# Antibody Fv substitutions against a DUF7718 domain-containing protein

Target, a bacterial DUF7718 domain-containing protein: MREIEYLVYLSPEMEDRLRVSALQEQGSILGFVVQYEAFLKGEWRPIVRYDTAHGFSHRDRIRPSGVMEKQPLFFDSYNLALTHASLDLKANWASYRDAYEQEMKE

Starting Fv, with its heavy chain (HC) and light chain (LC) each numbered sequentially: VH: EVQLVQSGGGLVQPGRSLRLSCTASGFTFSNHRMSWVRQAPGKGLEWVGFIRSKAYGSTTEYAASVKGRFTISRDDSKSIAYLQMNSLKTEDTAVYYCTRTFSGFDYWGQGTLVTVSS VL: DVVMTQSPLSLPVTPGEPASISCRSSQSPLQIIGLTGLDWYLQKPGQSPQLLIYLVSRRFSGVPDRFSGSGSGTDFTLKISRVEAEDVGVYYCMQSGDDDVDTFGPGTKVDIK

Co-folded model of the target and the binder:
Amino acid sequence: MREIEYLVYLSPEMEDRLRVSALQEQGSILGFVVQYEAFLKGEWRPIVRYDTAHGFSHRDRIRPSGVMEKQPLFFDSYNLALTHASLDLKANWASYRDAYEQEMKE
Amino acid sequence: EVQLVQSGGGLVQPGRSLRLSCTASGFTFSNHRMSWVRQAPGKGLEWVGFIRSKAYGSTTEYAASVKGRFTISRDDSKSIAYLQMNSLKTEDTAVYYCTRTFSGFDYWGQGTLVTVSS
Amino acid sequence: DVVMTQSPLSLPVTPGEPASISCRSSQSPLQIIGLTGLDWYLQKPGQSPQLLIYLVSRRFSGVPDRFSGSGSGTDFTLKISRVEAEDVGVYYCMQSGDDDVDTFGPGTKVDIK
Repeated sequence: MREIEYLVYLSPEMEDRLRVSALQEQGSILGFVVQYEAFLKGEWRPIVRYDTAHGFSHRDRIRPSGVMEKQPLFFDSYNLALTHASLDLKANWASYRDAYEQEMKE
Repeated sequence: EVQLVQSGGGLVQPGRSLRLSCTASGFTFSNHRMSWVRQAPGKGLEWVGFIRSKAYGSTTEYAASVKGRFTISRDDSKSIAYLQMNSLKTEDTAVYYCTRTFSGFDYWGQGTLVTVSS
Repeated sequence: DVVMTQSPLSLPVTPGEPASISCRSSQSPLQIIGLTGLDWYLQKPGQSPQLLIYLVSRRFSGVPDRFSGSGSGTDFTLKISRVEAEDVGVYYCMQSGDDDVDTFGPGTKVDIK
């Protein structure tokens, strides 16, 4: 089994990153966490988290208040769910950040 | 600050046992895989094995050269990783490093010399 | 088993000039989602190894930008754009693409000529 554990920075300022954690065996993903984090007001804050907690894949949007908005995701495998999570966060992290920052002002 | 402070080591005869300790601070130890890497005098780095994080059952993997003789364990409550070395051979003579695994081997202990000699 | 090679094994350098080290893996260290488990480490004389580069090209925190990594497939390169005196030591590549085993290259000794 390969434990995959990385920080993958998304912006030149190094203030936006993915935290990638996964367990792989023989090409199959047994579980994962992929979390977009932003450095905001002096600390790293989790913004969006994809994971396989509770035996199924889901996305959590983590609001500045700490409230989590959970969305179940239905894929034929964790491999497809992890691929989706990686693509979504690499493409859309700035939009997620902007929404989070807007709520911080409210 | 992340720190890995090693202890144990010394001179032992072939066939004897020795346990190395690696005490971690500055991070949530139970969330990280811990690895052991050794370096024989004048030689390169050789991976010895690792112990996975608590979330992945703290399972272990070993290099072929030490499998069956060495055992890696962890005490998450004390933030200590251990390397139990049994049936030591002269070719096990090396400096042993513990290292944290996160985005590579990002933090290393100071190293502990083990000399196996008759 | 994955076999790692490095070239050259010894690299005399002049401060201020560029340096380049090659690493080859017998099989690609590609992990899932396009992550390639290929790292570079420096061991300065009398010191523990230190991480320079992970995931082929990503500099670890505090590593000067004169260090850069590149490569794909089975072939990888570490470059130092302008060698400094403190850059002397042994440089190791390492693969972590295998499910159960991490493998170091043999090392490249960089020294001032």

All structures here were modeled, and every effect on binding is a prediction rather than a measurement.

## HC A55K

The HC A55K change was predicted to help binding relative to the starting design. Ala55 in CDR-H2 had made no steady contact, whereas the longer lysine hydrogen-bonded to target Ser21, replacing the bond from HC Tyr56. That added reach may explain the gain. This mutant became the reference, the design on which the next substitutions were made.

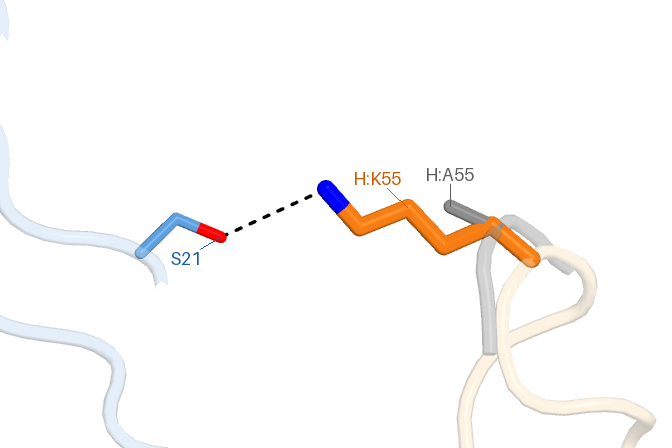
HC A55K beside target Ser21, with the old side chain gray, the new one orange and target residues blue. Only one of the repeated predictions is pictured each time, with dashes for its possible hydrogen bonds; some don't hold up in repeat predictions, and the text doesn't count them.

## HC S103D + LC V101L

HC S103D + LC V101L rendered the binder far less potent in the prediction, and the reference stayed. HC Ser103 in CDR-H3 had bonded to the backbone of target Glu5 and Leu7, and LC Val101 in CDR-L3 to target Arg2. Both thus held the target's first strand, but the mutant had no reliable pose to show which substitution was less tolerated.

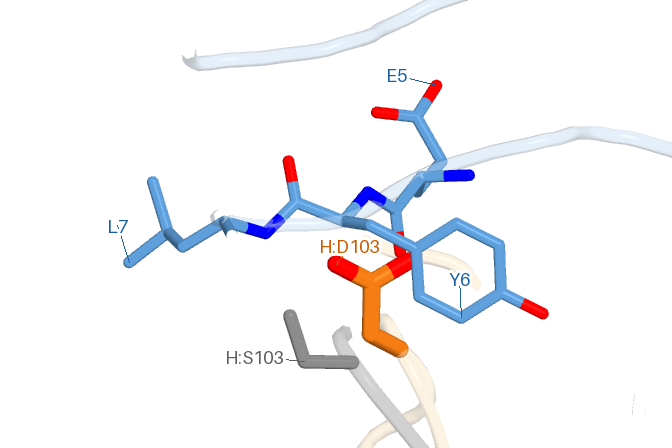
HC S103D, superposed on the earlier pose, with target Glu5, Tyr6 and Leu7.

## HC Y56R + LC L55I + LC D99E + LC D102Y

The modeled interaction of this mutant lost much strength against the reference, and it was dropped. HC Tyr56 had rested on target Glu3 and Leu23, LC Leu55 on Tyr6, and LC Asp99 on Met1. LC Asp102 had formed a salt bridge with target Arg2, which tyrosine cannot do. No convincing complex emerged, so the cause remained uncertain.

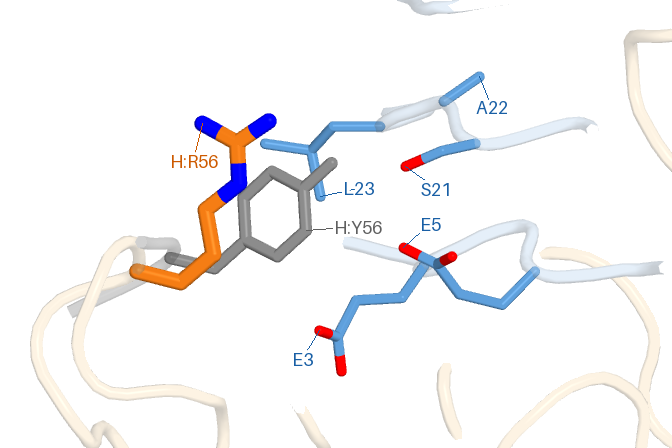
HC Y56R, overlaid on the earlier pose, near target Glu3, Glu5, Ser21 and Leu23.

## HC Y56F + LC D102L

Built from the same reference, HC Y56F + LC D102L was predicted to be much the weaker binder and was discarded. Its placement was again uncertain. Phenylalanine kept the ring of HC Tyr56, but leucine removed the LC Asp102 charge that had paired with target Arg2. That salt bridge was the likelier loss, although neither substitution was tried alone.

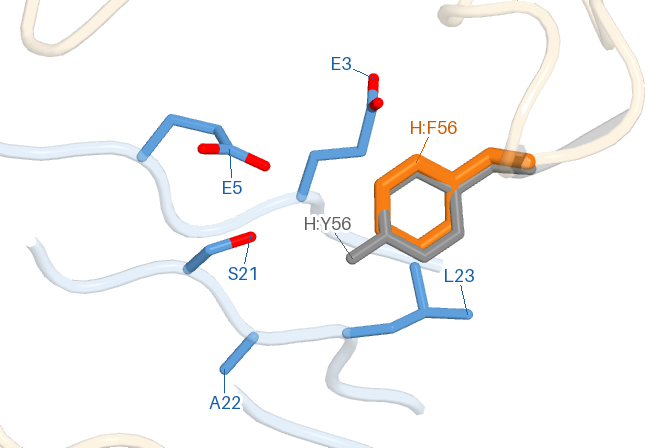
HC Y56F, placed in the earlier pose, near target Glu3, Glu5, Ser21 and Leu23.

## HC R52I + LC I33F

The HC R52I + LC I33F change was predicted to hurt binding badly and was not kept. HC Arg52 had hydrogen-bonded to the backbone of target Met1, which an isoleucine side chain cannot do. LC Ile33 had packed against Leu82 in a target helix, where a ring might be too bulky. Without a dependable pose, both explanations stayed tentative.

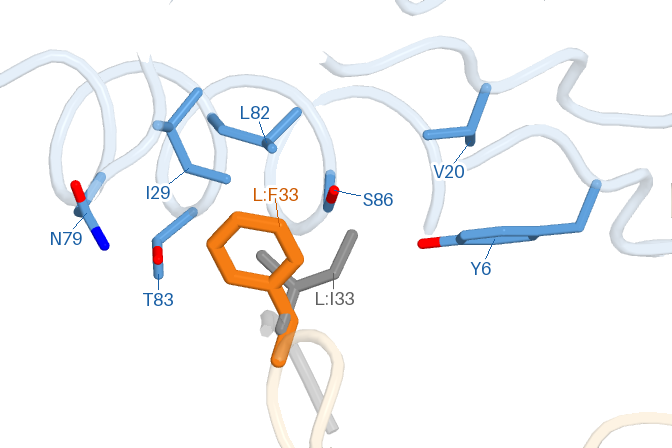
LC I33F among target Tyr6, Val20, Ile29, Leu82 and Ser86.

## LC R58Q + LC D100N

LC R58Q + LC D100N rendered the binder more potent in the model, and this mutant became the reference. Both amides preserved the old contacts: LC Gln58 lay against target Val8 and bonded to the Tyr9 backbone, while LC Asn100 bonded to the Met1 backbone. Backbone partners need no formal charge, so neutral groups may have cost less to bury. HC Arg52 also gained a salt bridge to target Glu3, while HC Ser53 lost its bond there.

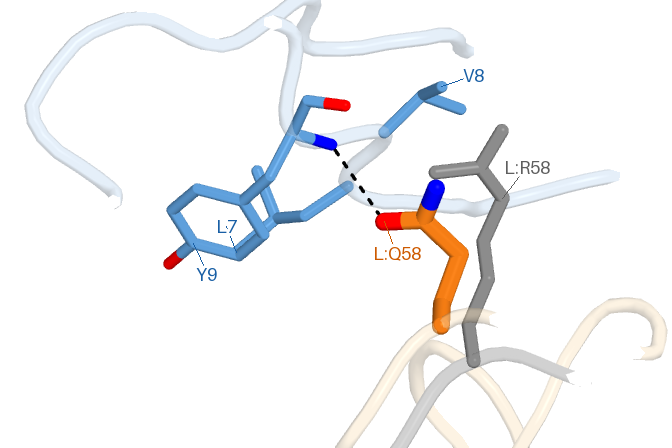
LC R58Q alongside target Leu7, Val8 and Tyr9.

## HC Y56D + LC L35V

The computed interaction of HC Y56D + LC L35V was far weaker than that of the reference, which was retained. The binder adopted a different pose. HC Asp56 left target Glu3 and Leu23 for Leu7, Tyr9 and a salt bridge with Arg17, while LC Val35 gave up Tyr6 and only grazed Lys90. Trading a ring for an acid beside target Glu3 and Glu5 plausibly disfavored the original arrangement.

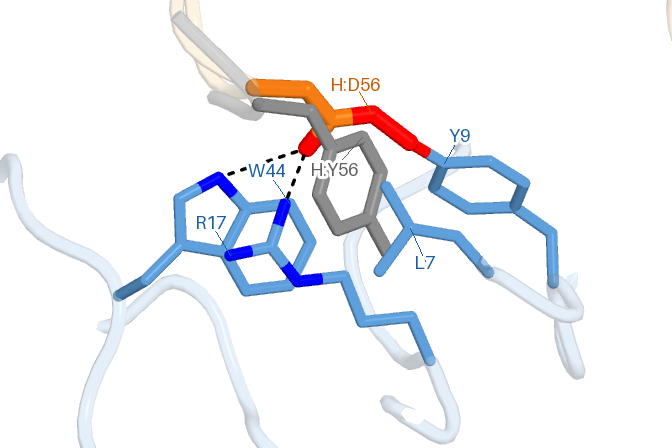
HC Y56D, with the old binder superposed on the new pose, near target Leu7, Tyr9, Arg17 and Trp44.

## HC Y56H + LC L35F + LC S96E + LC G97D

This mutant was predicted to be a weaker binder than the reference and was set aside. HC His56 still covered target Glu3 and Leu23 but lacked the tyrosine's bonds to Glu5 and Ser21. LC Glu96 gained a salt bridge with target Arg2 and a bond to Tyr6, and LC Asp97 bonded to Arg2 through its backbone. However, position 35 shifted from Tyr6 to Val8, and LC Gln31 also lost Tyr6. More acids around Arg2 apparently did not compensate.

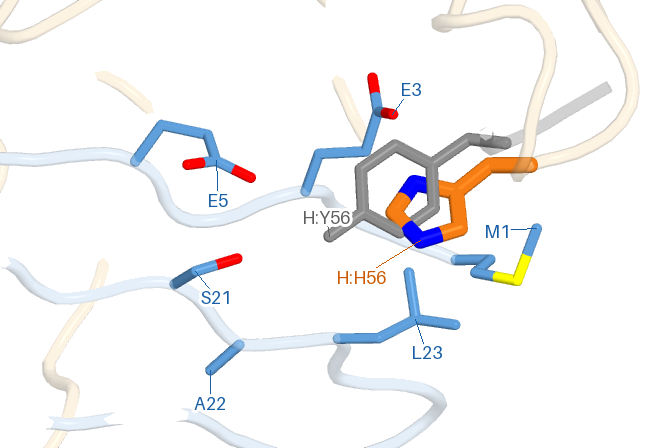
HC Y56H near target Met1, Glu3, Glu5, Ser21 and Leu23.

## HC R33Q + HC G104Y + LC S96A + LC G97Y

These changes were predicted to hurt binding severely, leaving the reference in place. HC Gln33 escaped the arginine's like-charge encounter with target Arg2 but gave up its salt bridge to Glu3. HC Tyr104 reached target Tyr6, while LC Ala96 and Tyr97 only brushed Arg2. HC Ser103 lost its backbone pairing with target Glu5 and HC Phe102 lost Leu7, suggesting that large rings in place of glycines disturbed the fit.

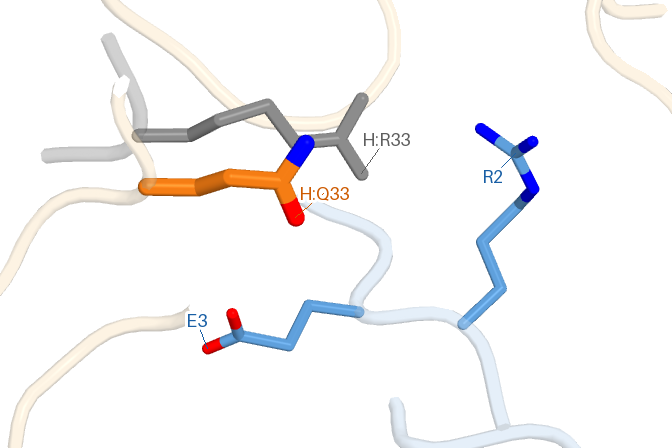
HC R33Q next to target Arg2 and Glu3.

## HC S103D + LC I33L

HC S103D + LC I33L rendered the binder less potent in the prediction and was not carried forward. HC Asp103 still bonded to the backbone of target Leu7 but no longer paired with Glu5, perhaps because the two acids repelled. LC Leu33 kept target Leu82 and added Ser86, but lost the isoleucine's packing on Ile4 and Tyr6.

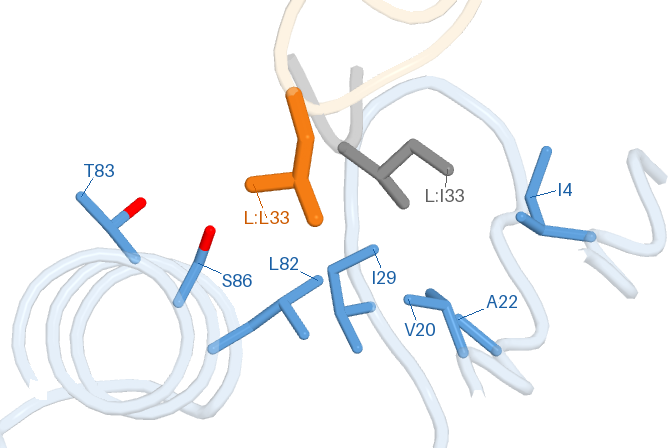
LC I33L among target Ile4, Val20, Ile29, Leu82 and Ser86.

## HC R33Q + HC T101V + HC S103N + LC Q31E

The predicted interaction of this mutant gained strength, making it the new reference. HC Asn103 kept the bonds to the backbone of target Glu5 and Leu7, which a neutral side chain seemed to permit. HC Gln33 packed against target Glu3 with no positive charge near Arg2, and HC Ser53 bonded to Glu3 as the salt bridges there disappeared. HC Val101, like the threonine, made no steady contact, and LC Glu31 lost the glutamine's hold on target Tyr6. No single substitution could be credited, and R33Q had also appeared in a much poorer mutant.

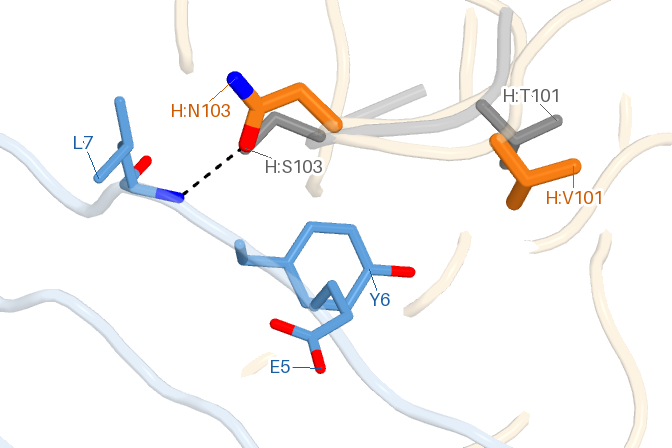
HC S103N and HC T101V with target Glu5, Tyr6 and Leu7.

## HC Y56R + LC I33Q

Built from that reference, HC Y56R + LC I33Q was the weaker binder in the model and was dropped. HC Arg56 formed a salt bridge with target Glu3 but abandoned Leu23, while HC Gln33 and Ser53 lost Glu3. LC Gln33 stayed on the target helix but lost the backbone bond to Lys90. A polar group may also have suited target Leu82 less well than isoleucine.

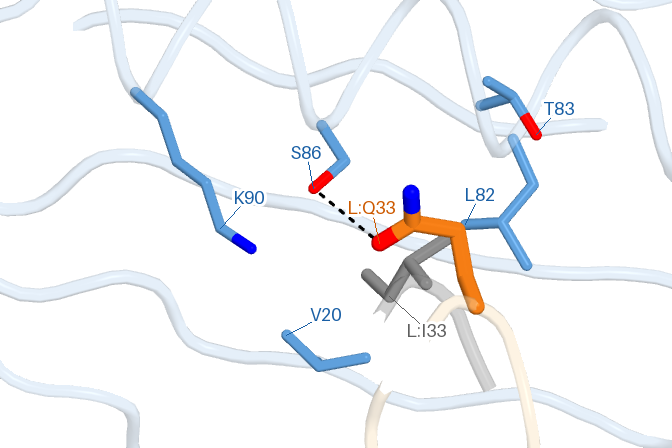
LC I33Q near target Val20, Leu82, Thr83, Ser86 and Lys90.

## HC F102D + HC N103K

The HC F102D + HC N103K change was predicted to hurt binding greatly and was discarded. HC Phe102 had lain across target Glu5 and Leu7, with Asn103 bonding to their backbone. The mutant could not be placed with confidence, possibly because it removed the ring, put an acid near Glu5 and brought charges against a strand edge.

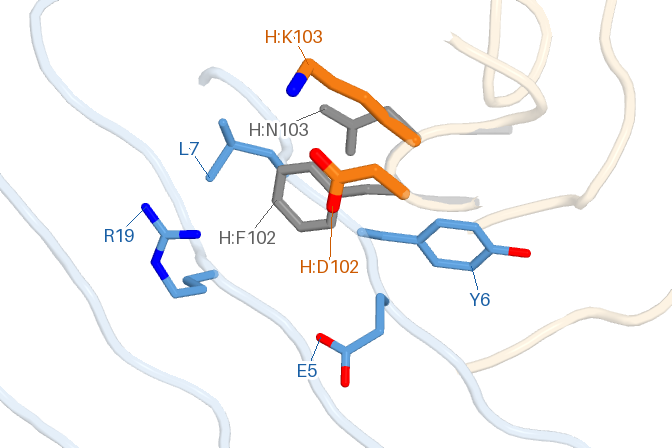
HC F102D and HC N103K with target Glu5, Tyr6, Leu7 and Arg19.

## HC F50Y + HC Y56H + LC L55Y + LC S96P

These substitutions rendered the binder far less potent in the prediction, so the reference stood. HC Tyr50 remained peripheral, HC His56 kept target Glu3 and Leu23, LC Tyr55 kept Tyr6, and LC Pro96 packed against Arg2. Some LC packing on target Ile4, Tyr6 and Val8 was lost and other packing on Tyr6 appeared. These modest shifts did not explain so large a decline.

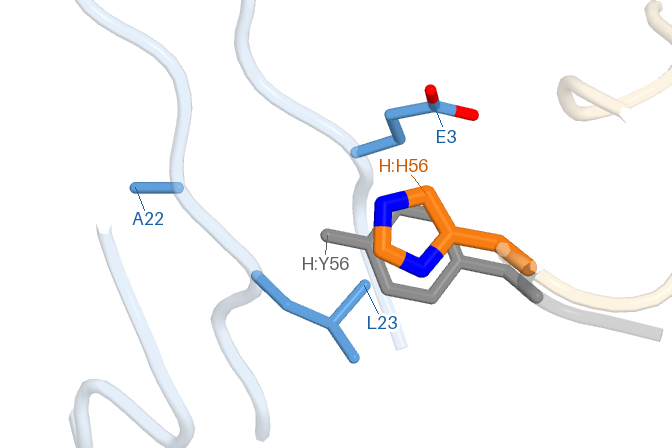
HC Y56H beside target Glu3, Ala22 and Leu23.

## HC R52Y + HC K55L + LC Q58Y + LC D98T

The modeled interaction of this mutant lost a great deal of strength, and the reference was kept. HC Tyr52 preserved the bond to target Met1 and added packing, while HC Leu55 lost the lysine's slight contact with Glu5 and Ser21. LC Tyr58 kept target Val8 but not the Tyr9 backbone bond, and LC Thr98 lost the aspartate's bonds to Gln24 and Gly27. LC Val101 also released Arg2. The missing hydrogen bonds probably outweighed the extra packing.

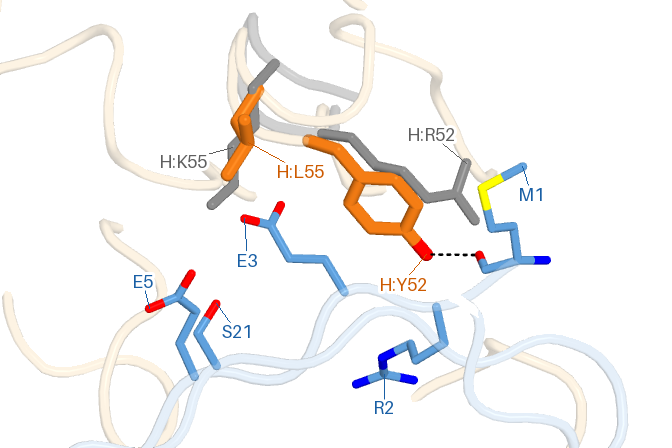
HC R52Y and HC K55L with target Met1, Arg2, Glu3, Glu5 and Ser21.

## LC E31Q

LC E31Q was predicted to bind neither more strongly nor more weakly than the reference, which stayed. Glutamate had only skimmed target Gln24, whereas the restored glutamine packed on Ile4 and Tyr6 and hydrogen-bonded to Tyr6. Meanwhile LC Leu30 and Ile32 lost target Ile4, so contacts seemed to be redistributed within CDR-L1. This also suggested that Q31E had contributed little to the earlier gain.

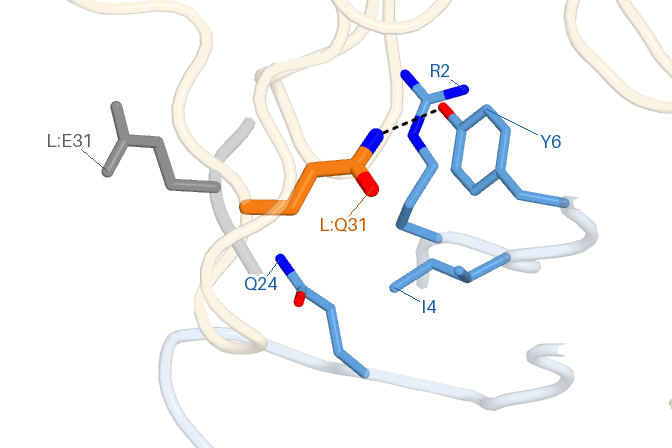
LC E31Q with target Arg2, Ile4, Tyr6 and Gln24.

## LC Q58N + LC N100D

The LC Q58N + LC N100D change was predicted to hurt binding and was not kept. LC Asp100 retained the bond to the target Arg2 backbone and added contacts with Met1. LC Asn58, one methylene shorter than glutamine, lost both target Val8 and the Tyr9 backbone. Insufficient reach was a plausible cause, although the returning charge at position 100 may have contributed.

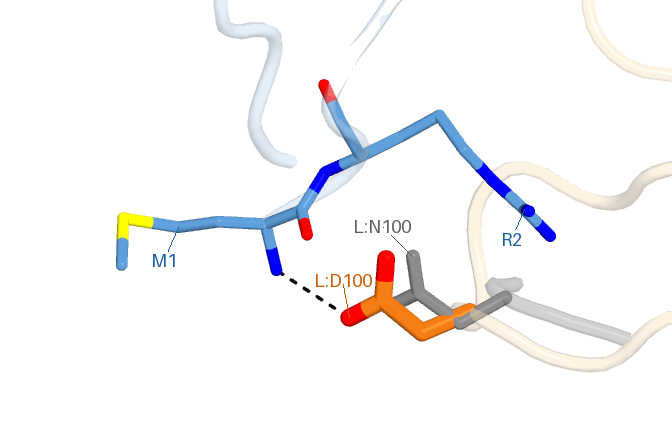
LC N100D beside target Met1 and Arg2.

## The final design and what the target favors

The best design carried HC R33Q + HC A55K + HC T101V + HC S103N + LC Q31E + LC R58Q + LC D100N. It had a confidently modeled interface and was predicted to bind far better than the starting Fv.

Final sequence: VH: EVQLVQSGGGLVQPGRSLRLSCTASGFTFSNHQMSWVRQAPGKGLEWVGFIRSKKYGSTTEYAASVKGRFTISRDDSKSIAYLQMNSLKTEDTAVYYCTRVFNGFDYWGQGTLVTVSS VL: DVVMTQSPLSLPVTPGEPASISCRSSQSPLEIIGLTGLDWYLQKPGQSPQLLIYLVSQRFSGVPDRFSGSGSGTDFTLKISRVEAEDVGVYYCMQSGDDNVDTFGPGTKVDIK

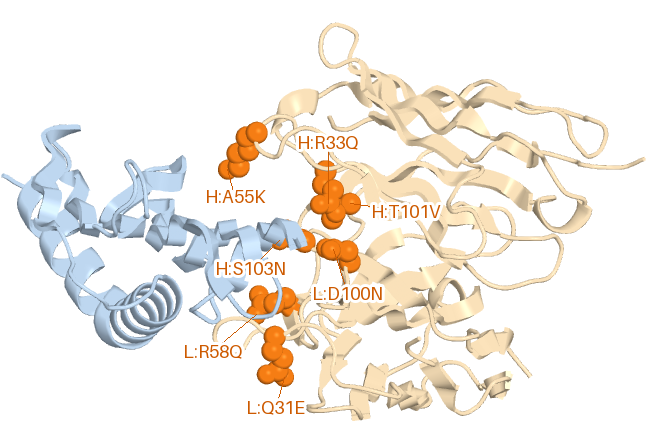
The whole final complex, with the target pale blue, the binder pale orange and side chains that differ from the start as orange spheres.

The predictions favored a binder that followed the target's N-terminal stretch, Met1 to Tyr9, with hydrogen bonds to its backbone. HC Arg52 held Met1, LC Asn100 and the CDR-L3 backbone held Arg2, HC Asn103 held Glu5 and Leu7, and LC Gln58 held Tyr9. Neutral polar side chains were preferred at HC 103 and LC 100, and an amide of glutamine's length at LC 58. Acids appeared useful at LC 102, opposite target Arg2, and at LC 98, near Gln24 and Gly27. Lysine at HC 55 was the only substitution that improved predicted binding when tried alone.

For packing, the models favored tyrosine at HC 56 over target Glu3 and Leu23, and phenylalanine at HC 102 over Glu5 and Leu7. Aliphatic residues at LC 30, 32, 33, 35 and 55 covered target Ile4, Tyr6, Val8, Ile29 and Leu82. LC 31 accepted either glutamine or glutamate.

The predictions argued against charges at HC 102 and 103, rings in place of the CDR3 glycines, and replacing HC Tyr56, LC Ile33 or LC Asp102, although all of these were tried only in combinations. Several mutants gained a salt bridge and still fared worse, so keeping the backbone bonds and close packing appeared to matter more than adding charge pairs.